The target is a YlxR domain-containing protein from a Poribacteria bacterium.

Target sequence: MKLLKDVIRTCIGCRGKFSQKTLLRFVCQKNETLRIDNRRRLHGRGAYVCRSQPCIQKAFKAPRRINSLLRVQLTNEVIEPFEKVLLQWTEKSAGTTGKKEELS

Starting antibody Fv, with heavy and light chains each numbered sequentially: VH: EVQLVQSGAEVKKPGSSVKVSCKASGYTFIFYTMHWVRQAPGQGLEWIGEINLLYDDIKYNQKFKDRATLTVDKSTSTAYMELSSLRSEDTAVYYCAREDIFFEDLKFDVWGQGTLVTVSS VL: DIQMTQSPSSVSASVGDRVTITCKASQSVDDELAWYQQKPGKSPKLLIYKESSLQSGVPSRFSDSGSGTDFTLTISSLQPEDFATYFCQQLYSDPITFGGGTKVEIK

The predicted pose of the binder on its target:
């Protein structure tokens, strides 16, 4: 039973294949808003991205791909704020590892 | 350090309302769902509801949906639970607790210290 | 609503004893179960989440087994600081529900 629940998904950023548990899931609700759905309770098509800044940035450089995958027509006014939340989260969850520290 | 600090104990009369606050510090407030749970004296824990702070989604335990109101002030990182039409059986310690939105951890990892609400005639 | 039934309601044990506490769900909750410790006058403290994951800072004498409907918390060697009440919690479906608690008393 547990092995049947380890679903493999593709990261929309790096296109690598990973266990669903390691990826951040988001969905579009009512064709209007993007939402994080890590409890996997929301209805609709899901998109998956690694919990890392490079993958999130790569995923959101192509909003057309997000719209195609989710079968929606979201504007940048919806997509850009959502990307900012994800990037803020990666920054605060990963801590600060500024390159300046190594040069001193 | 991560902390949830709740408002002080309250003594209320039947039929009145109470509003309990829960101030968060040491973490990014909007990255967590805030839950409210109560515990009557000598009893188990009872979930009142939750508010997802990214989307302002609120879910209530059906038992409380007509009497409980969950709100937040994001600028002060403070969550509130208001319970109206108080009865003696609402006497309990009320807790806030957080749950991560971004990881599938499924846990309440930090709890407030509790707020005793006493409803007496 | 998913009912969570704990047994026993209390247990009296000595330091060094192995203590087991059971939690039974009225329907499957998969692995979406957590265990909490609560000392008198204190808020609950998370011990185990997602059925088998030990929370950071929790001693390794605490462990959990089971899945679906039947779960067991084990304290492998009871210590004086383990005097407390223990609760299970399901997070599988709304409303979130807790077990009735098991009071562990040191002889």
């Amino acid at each position: 039973m547990k092995l049947l629940k380890d679903v493999i998904r593709t990261c929309i950023g790096c296109r690598g294949k990973f266990s669903q548990k390691t990826l951040l899931r988001f969905v579009c609700q009512k064709n209007e808003t993007l939402r994080i759905d890590n409890r996997r309770r929301l209805h609709g098509r899901g998109a998956y991205v690694c919990r890392s800044q490079p993958c999130i940035q790569k995923a959101f450089k192509a909003p057309r791909r997000i719209n195609s995958l989710l079968r929606v027509q979201l504007t940048n006014e919806v997509i850009e704020p959502f990307e900012k939340v994800l990037l803020q989260w990666t920054e605060k969850s990963a801590g600060t590892t500024g390159k300046k520290e190594e040069l001193s | 350090e991560v902390q949830l600090v709740q408002s002080g104990a309250e003594v209320k009369k039947p039929g009145s309302s109470v509003k309990v606050s829960c101030k968060a510090s040491g973490y990014t407030f909007i990255f967590y769902t805030m839950h409210w749970v109560r515990q009557a004296p000598g009893q188990g824990l009872e979930w009142i509801g939750e508010i997802n702070l990214l989307y302002d989604d609120i879910k209530y335990n059906q038992k409380f949906k007509d009497r409980a109101t969950l709100t937040v002030d994001k600028s002060t990182s403070t969550a509130y639970m208001e319970l109206s039409s108080l009865r003696s059986e609402d006497t309990a310690v009320y807790y806030c607790a957080r749950e991560d939105i971004f990881f599938e951890d499924l846990k309440f990892d930090v709890w407030g210290q509790g707020t005793l609400v006493t409803v007496s005639s | 609503d998913i009912q969570m039934t704990q047994s026993p309601s209390s247990v009296s044990a000595s330091v060094g004893d192995r203590v087991t506490i059971t939690c039974k769900a009225s329907q499957s909750v998969d692995d979406e179960l957590a265990w909490y410790q609560q000392k008198p006058g204190k808020s609950p403290k998370l011990l185990i989440y997602k059925e088998s994951s030990l929370q950071s800072g929790v001693p390794s004498r605490f462990s959990d087994s089971g899945s679906g409907t039947d779960f067991t918390l084990t304290i492998s060697s009871l210590q004086p600081e383990d005097f407390a009440t223990y609760f299970c919690q399901q997070l599988y479906s709304d409303p979130i529900t807790f077990g009735g608690g098991t009071k562990v008393e040191i002889k």

All structures and binding outcomes described here were computed predictions, not measurements.

## Round 1: heavy p.Phe103Gly

With heavy p.Phe103Gly in place, the antibody was predicted to bind more tightly than the starting design, and this variant became the current lead. The CDR-H3 phenylalanine had rested against target Arg51 and Trp89, whereas glycine made backbone hydrogen bonds to target Asn38 and Arg51. Removing the ring probably let the main chain settle against these target loops. Elsewhere, light Asp30 gained a salt bridge to target Lys21, while light Glu32 lost one to target Arg41.

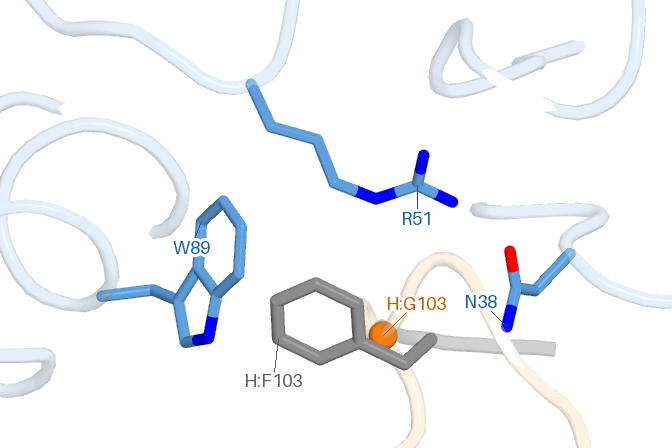
Heavy p.Phe103Gly, with the old side chain in gray, the new residue in orange, and target Asn38, Arg51 and Trp89 in blue. The close-ups each come from a single predicted structure, whose polar contacts are dashed; the text goes by what most predictions agree on, which may be fewer bonds.

## Round 2: heavy p.Phe31Asp

Heavy p.Phe31Asp appeared highly detrimental to predicted binding. In the current lead, this CDR-H1 ring lay against Gln88, Trp89 and Lys92 on a target helix. With aspartate, the complex could not be modelled reliably. A small, charged group was presumably a poor substitute for a broad nonpolar face.

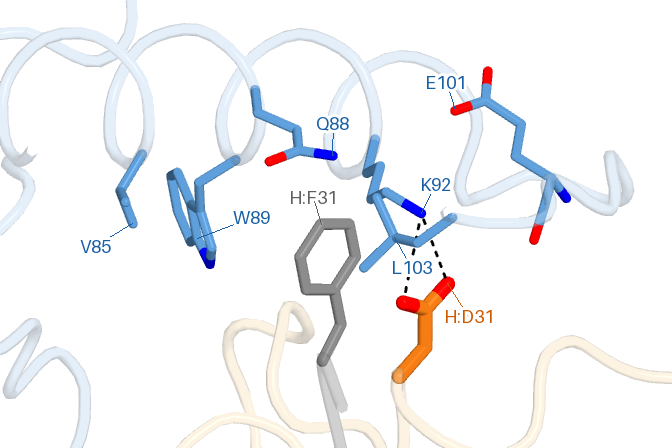
Heavy p.Phe31Asp beside target Gln88, Trp89 and Lys92.

## Round 3: heavy p.Tyr55Glu

Heavy p.Tyr55Glu was likely a major setback, according to the prediction. The CDR-H2 tyrosine had covered Arg35 and Ile36 on a target strand and hydrogen-bonded to the latter's backbone. Glutamate yielded no trustworthy pose, suggesting that a complementary charge could not replace the ring and its hydrogen bond.

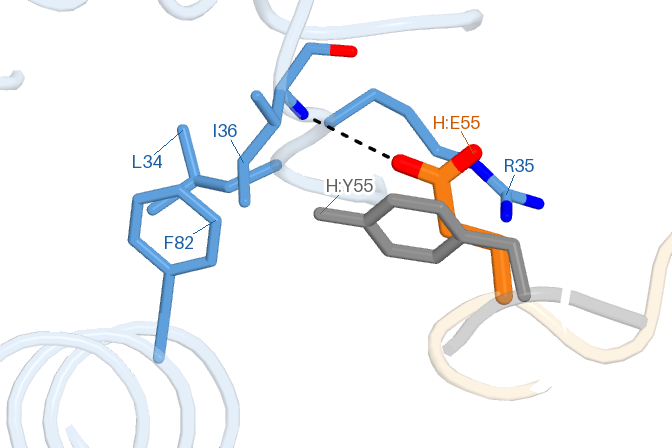
Heavy p.Tyr55Glu with target Leu34, Arg35, Ile36 and Phe82.

## Round 4: heavy p.Thr28Asp

Once heavy p.Thr28Asp was introduced, modelled binding became far weaker. The CDR-H1 threonine had only grazed target Lys92, and the mutant could not be placed with confidence. That faint contact did not explain so large a loss.

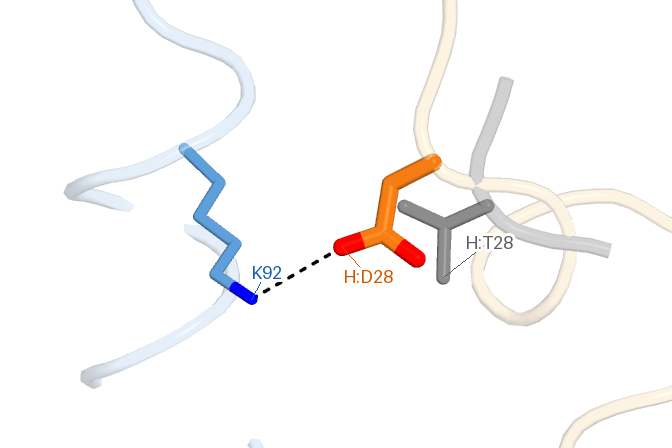
Heavy p.Thr28Asp near target Lys92.

## Round 5: heavy p.Glu104Ala

Heavy p.Glu104Ala appeared beneficial to computed binding and joined the current lead. The CDR-H3 glutamate had pressed against target Thr22 and Arg51, while alanine merely brushed target Lys21, Asn38 and Arg51. Heavy Phe102 lost contact with target Leu24, but heavy Lys59 no longer sat close to the like-charged target Arg39. The smaller residue may have allowed a more comfortable fit overall.

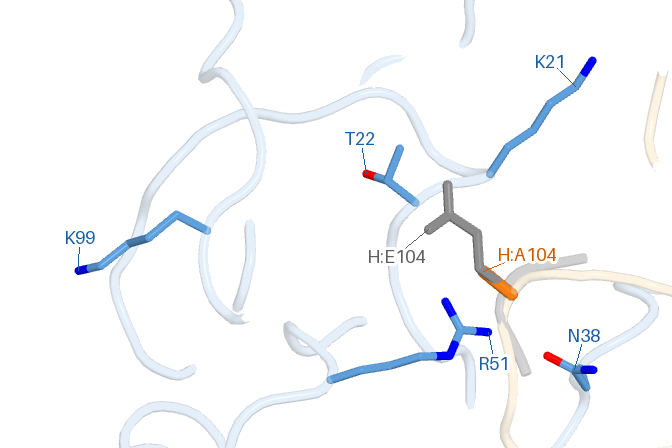
Heavy p.Glu104Ala among target Lys21, Thr22, Asn38 and Arg51.

## Round 6: heavy p.Gly103His

Heavy p.Gly103His was predicted to be a setback, so glycine stayed. Histidine leaned on target Arg51 and Trp89, much as the original phenylalanine had, and gave up the backbone bonds to target Asn38 and Arg51. Two light-chain salt bridges also disappeared. This position seemed to reward backbone access over aromatic packing.

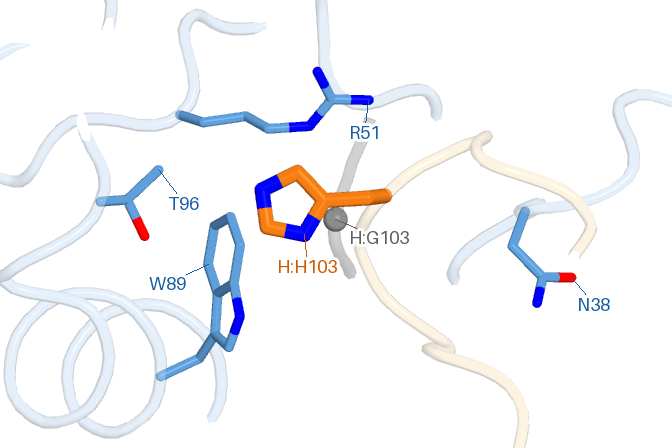
Heavy p.Gly103His with target Asn38, Arg51 and Trp89.

## Round 7: heavy p.Phe31Leu

Carrying heavy p.Phe31Leu, the antibody was expected to bind more loosely than the current lead. Leucine still reached target Gln88, Trp89 and Lys92, although heavy Gly103 lost its backbone bond to target Arg51. A branched side chain probably matched this helix less well than a flat ring.

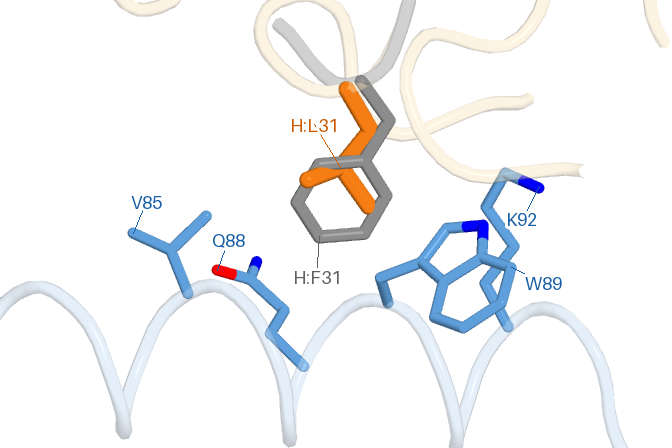
Heavy p.Phe31Leu beside target Gln88, Trp89 and Lys92.

## Round 8: heavy p.Asp57Glu

Heavy p.Asp57Glu appeared detrimental to modelled binding. Both acids formed a salt bridge from CDR-H2 to target Arg35, but the pose shifted with glutamate. Accommodating its extra methylene may have disturbed the fit elsewhere.

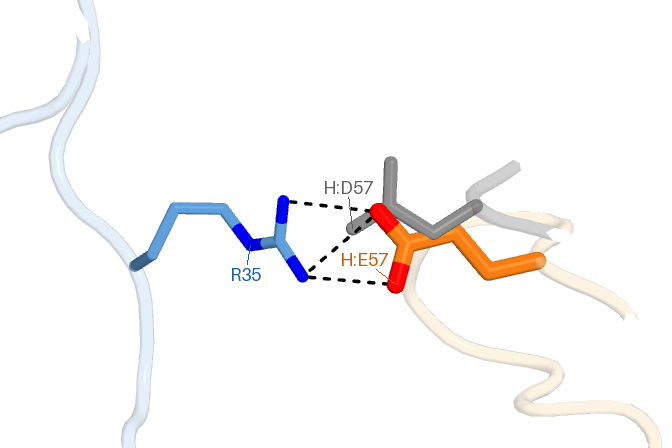
Heavy p.Asp57Glu with target Arg35.

## Round 9: heavy p.Phe31Pro

The prediction marked heavy p.Phe31Pro as a severe setback. Where phenylalanine had engaged target Gln88, Trp89 and Lys92, proline left no dependable pose. It probably lacked the reach to cover the helix and may also have distorted CDR-H1.

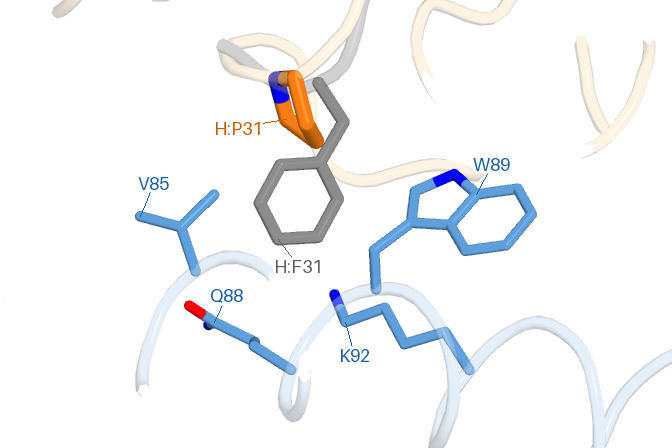
Heavy p.Phe31Pro near target Val85, Gln88, Trp89 and Lys92.

## Round 10: light p.Ser93Ile

With light p.Ser93Ile, predicted binding loosened. Both CDR-L3 side chains only skimmed target Arg41, so the added bulk bought no real packing. Heavy Lys59 also came close to target Arg39 again, a possible source of repulsion.

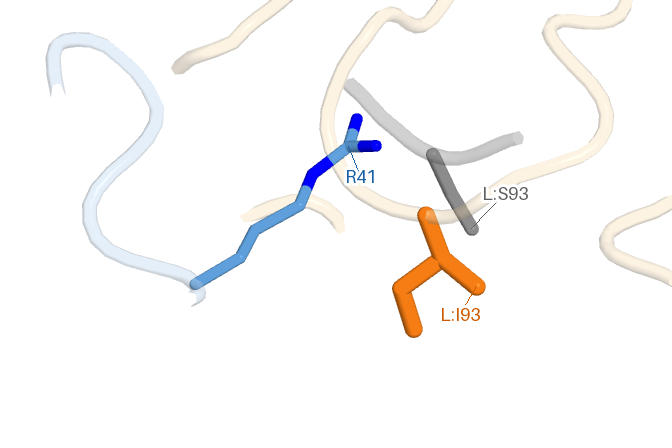
Light p.Ser93Ile beside target Arg41.

## Round 11: heavy p.Phe102Val

Heavy p.Phe102Val appeared harmful to computed binding. The CDR-H3 ring had spanned a hydrophobic patch of target Ile36, Val85, Leu86 and Trp89, of which valine reached only the tryptophan. Valine kept the backbone bond to target Arg51 and added one to target Asn38, while heavy Gly103 lost its own to that arginine. The contacts did not reveal which change mattered most.

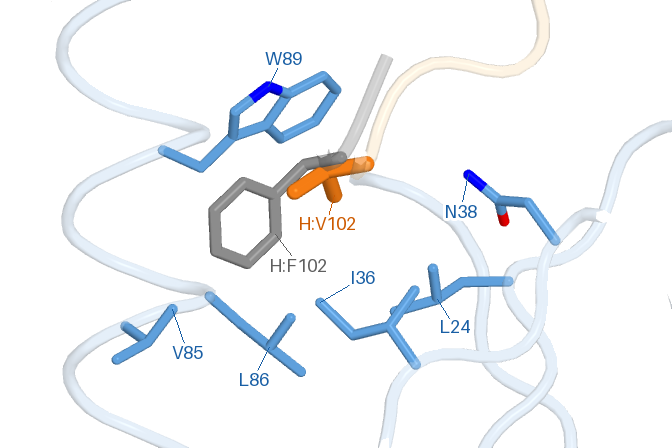
Heavy p.Phe102Val with target Ile36, Asn38, Val85, Leu86 and Trp89.

## Round 12: heavy p.Ile101Arg

Heavy p.Ile101Arg was likely a large step backward for predicted affinity. The CDR-H3 isoleucine had nestled against target Ile36 and made a backbone bond to target Asn38. Arginine gave no credible complex, plausibly because it brought positive charge to a nonpolar contact near target Arg39.

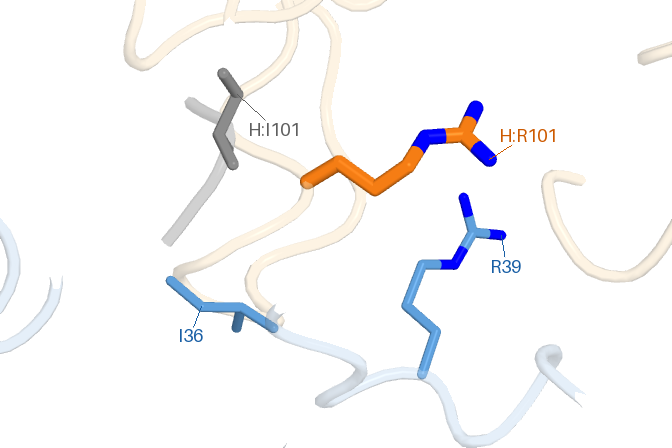
Heavy p.Ile101Arg near target Ile36 and Arg39.

## Round 13: light p.Glu32Asp

Once light p.Glu32Asp was introduced, the antibody was predicted to bind more tightly, and the mutation entered the current lead. Glutamate had formed salt bridges with target Arg40 and Arg41, whereas aspartate paired with target Lys21 and Arg40. Light Asp30 also gained contacts with target Leu3 and Leu4. The shorter acid may have seated CDR-L1 better against this basic surface.

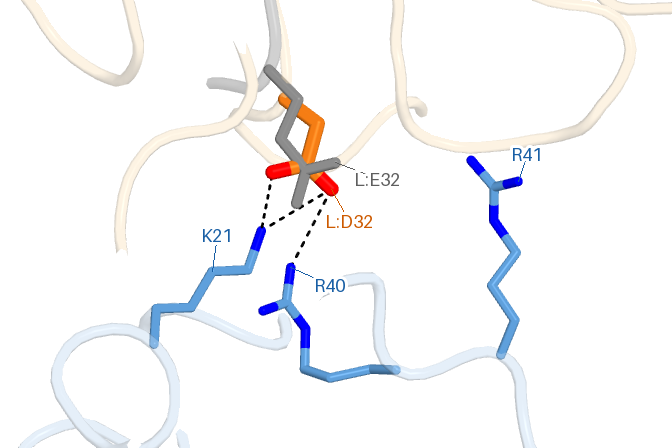
Light p.Glu32Asp among target Lys21, Arg40 and Arg41.

## Round 14: heavy p.Asp105Pro

Heavy p.Asp105Pro appeared unfavorable for modelled binding. Neither residue touched the target consistently, but light Asp30 lost its packing and hydrogen bond with target Leu4. The cost was probably indirect, perhaps through proline constraining CDR-H3.

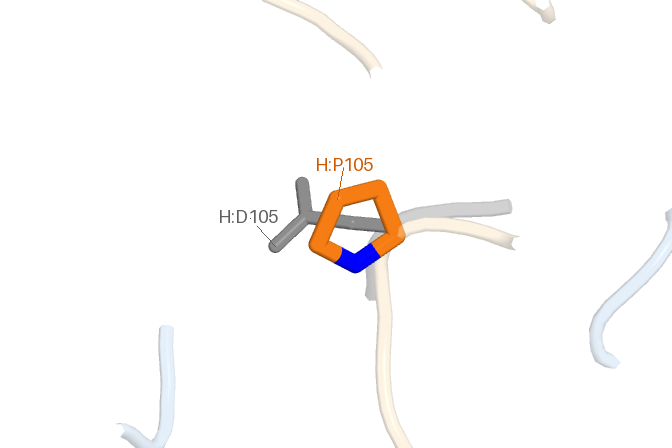
Heavy p.Asp105Pro, with no target residue close enough to show.

## Round 15: light p.Asp31Tyr

Light p.Asp31Tyr was computed to be a major setback. The CDR-L1 aspartate had contacted target Lys5 and formed a salt bridge with target Lys21, which tyrosine scarcely reached. Heavy His35 and Leu106 also let go of target Arg39. Negative charge seemed to suit these lysines much better than aromatic bulk.

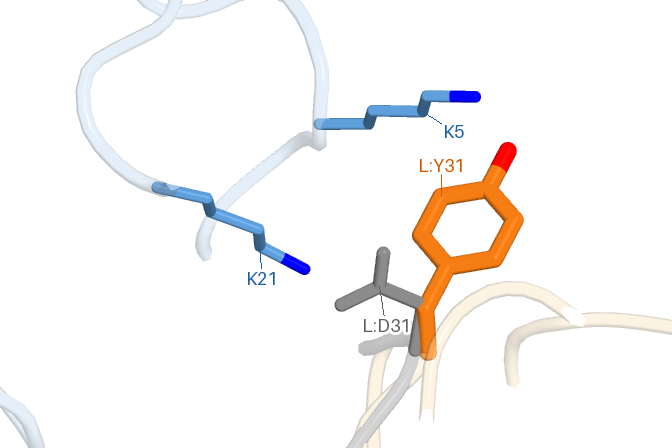
Light p.Asp31Tyr with target Lys5 and Lys21.

## Round 16: light p.Ile96Phe

With light p.Ile96Phe, predicted binding tightened, and the variant became the current lead. Isoleucine in CDR-L3 had hardly reached target Arg39, but phenylalanine packed against it. Aromatic faces pair well with arginine, which may have outweighed the lost hydrogen bonds from heavy His35 to target Arg39 and from light Leu91 to target Arg41.

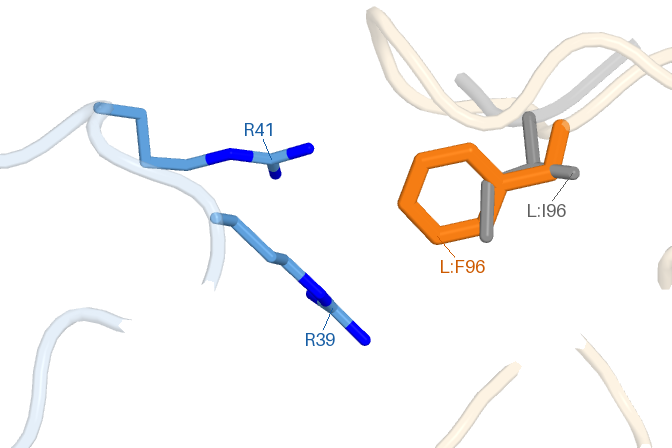
Light p.Ile96Phe beside target Arg39 and Arg41.

## Round 17: light p.Leu91Tyr

Light p.Leu91Tyr appeared detrimental to predicted binding. Both CDR-L3 residues made only glancing contact with target Arg41. A backbone bond to target Asn38 passed from heavy Asp100 to heavy Phe102, and light Tyr92 picked up target Leu4, but neither change clearly explained the decline.

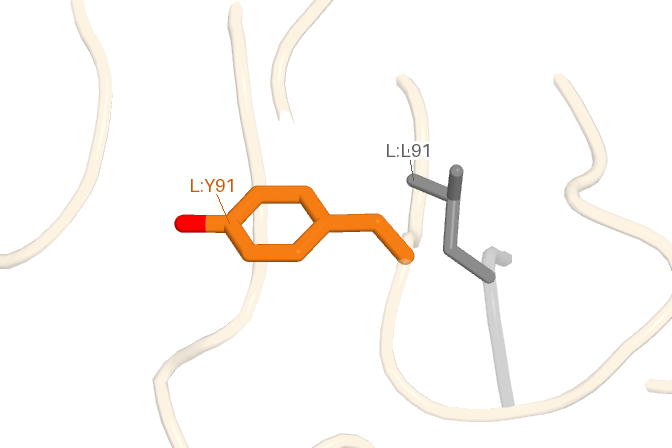
Light p.Leu91Tyr, with no target residue near enough to draw.

## Round 18: heavy p.Phe102Gly

Heavy p.Phe102Gly was likely a wash for computed binding, and the current lead kept phenylalanine. Glycine lost the ring's hydrophobic packing but retained the backbone bond to target Arg51. The pose shifted, and heavy Asp100 gained packing and a hydrogen bond with target Trp89. That rearrangement may have compensated in a way valine could not.

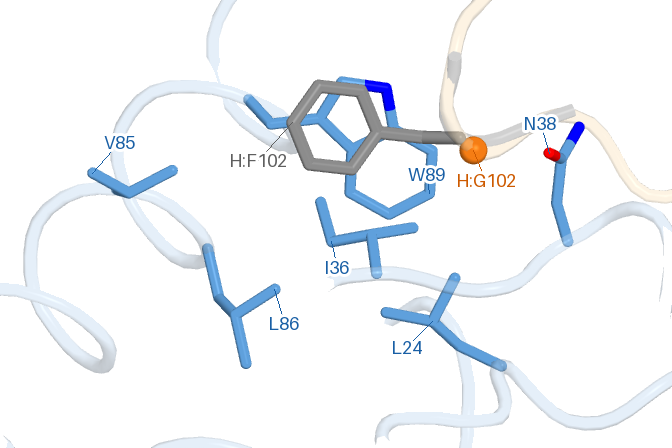
Heavy p.Phe102Gly with target Ile36, Val85, Leu86 and Trp89.

## The final design and what the predictions favor

The best design combined heavy p.Phe103Gly + p.Glu104Ala with light p.Glu32Asp + p.Ile96Phe. It had a confidently modelled interface and was predicted to bind far better than the start.

Final sequence: VH: EVQLVQSGAEVKKPGSSVKVSCKASGYTFIFYTMHWVRQAPGQGLEWIGEINLLYDDIKYNQKFKDRATLTVDKSTSTAYMELSSLRSEDTAVYYCAREDIFGADLKFDVWGQGTLVTVSS VL: DIQMTQSPSSVSASVGDRVTITCKASQSVDDDLAWYQQKPGKSPKLLIYKESSLQSGVPSRFSDSGSGTDFTLTISSLQPEDFATYFCQQLYSDPFTFGGGTKVEIK

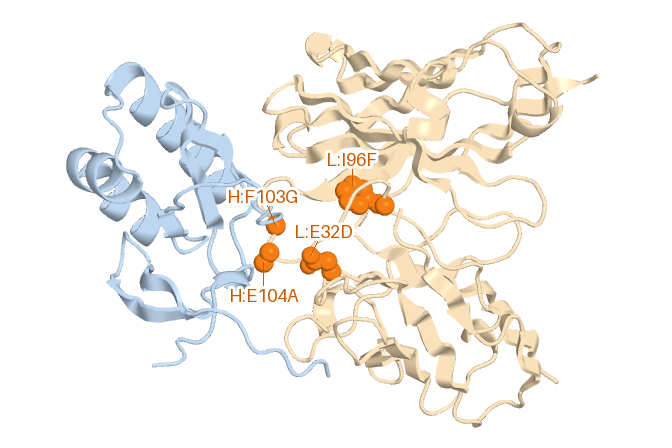
The final complex, with the target in pale blue, the antibody in pale orange and the mutated side chains as orange spheres.

Against the target's helix and strand, the predictions favored aromatic rings at heavy Phe31 and Tyr55, nonpolar heavy Ile101, and a short acid, heavy Asp57, facing target Arg35. In CDR-H3, they favored small residues at heavy 103 and 104, with the loop's backbone bonding to target Asn38 and Arg51. Heavy Phe102 covered the hydrophobic patch and outperformed valine, although glycine did about as well in a shifted pose.

The target's basic surface called for acids, with light Asp30, Asp31 and Asp32 gathered around target Lys21 and the last also reaching target Arg40. Target Arg39 was best served by a ring at light 96, alongside salt bridges from heavy Glu50 and Glu99.

The predictions argued against putting charge at heavy 31, 55 or 101, aspartate at heavy 28, a longer acid at heavy 57, proline at heavy 31 or 105, and extra bulk at light 31, 91 or 93.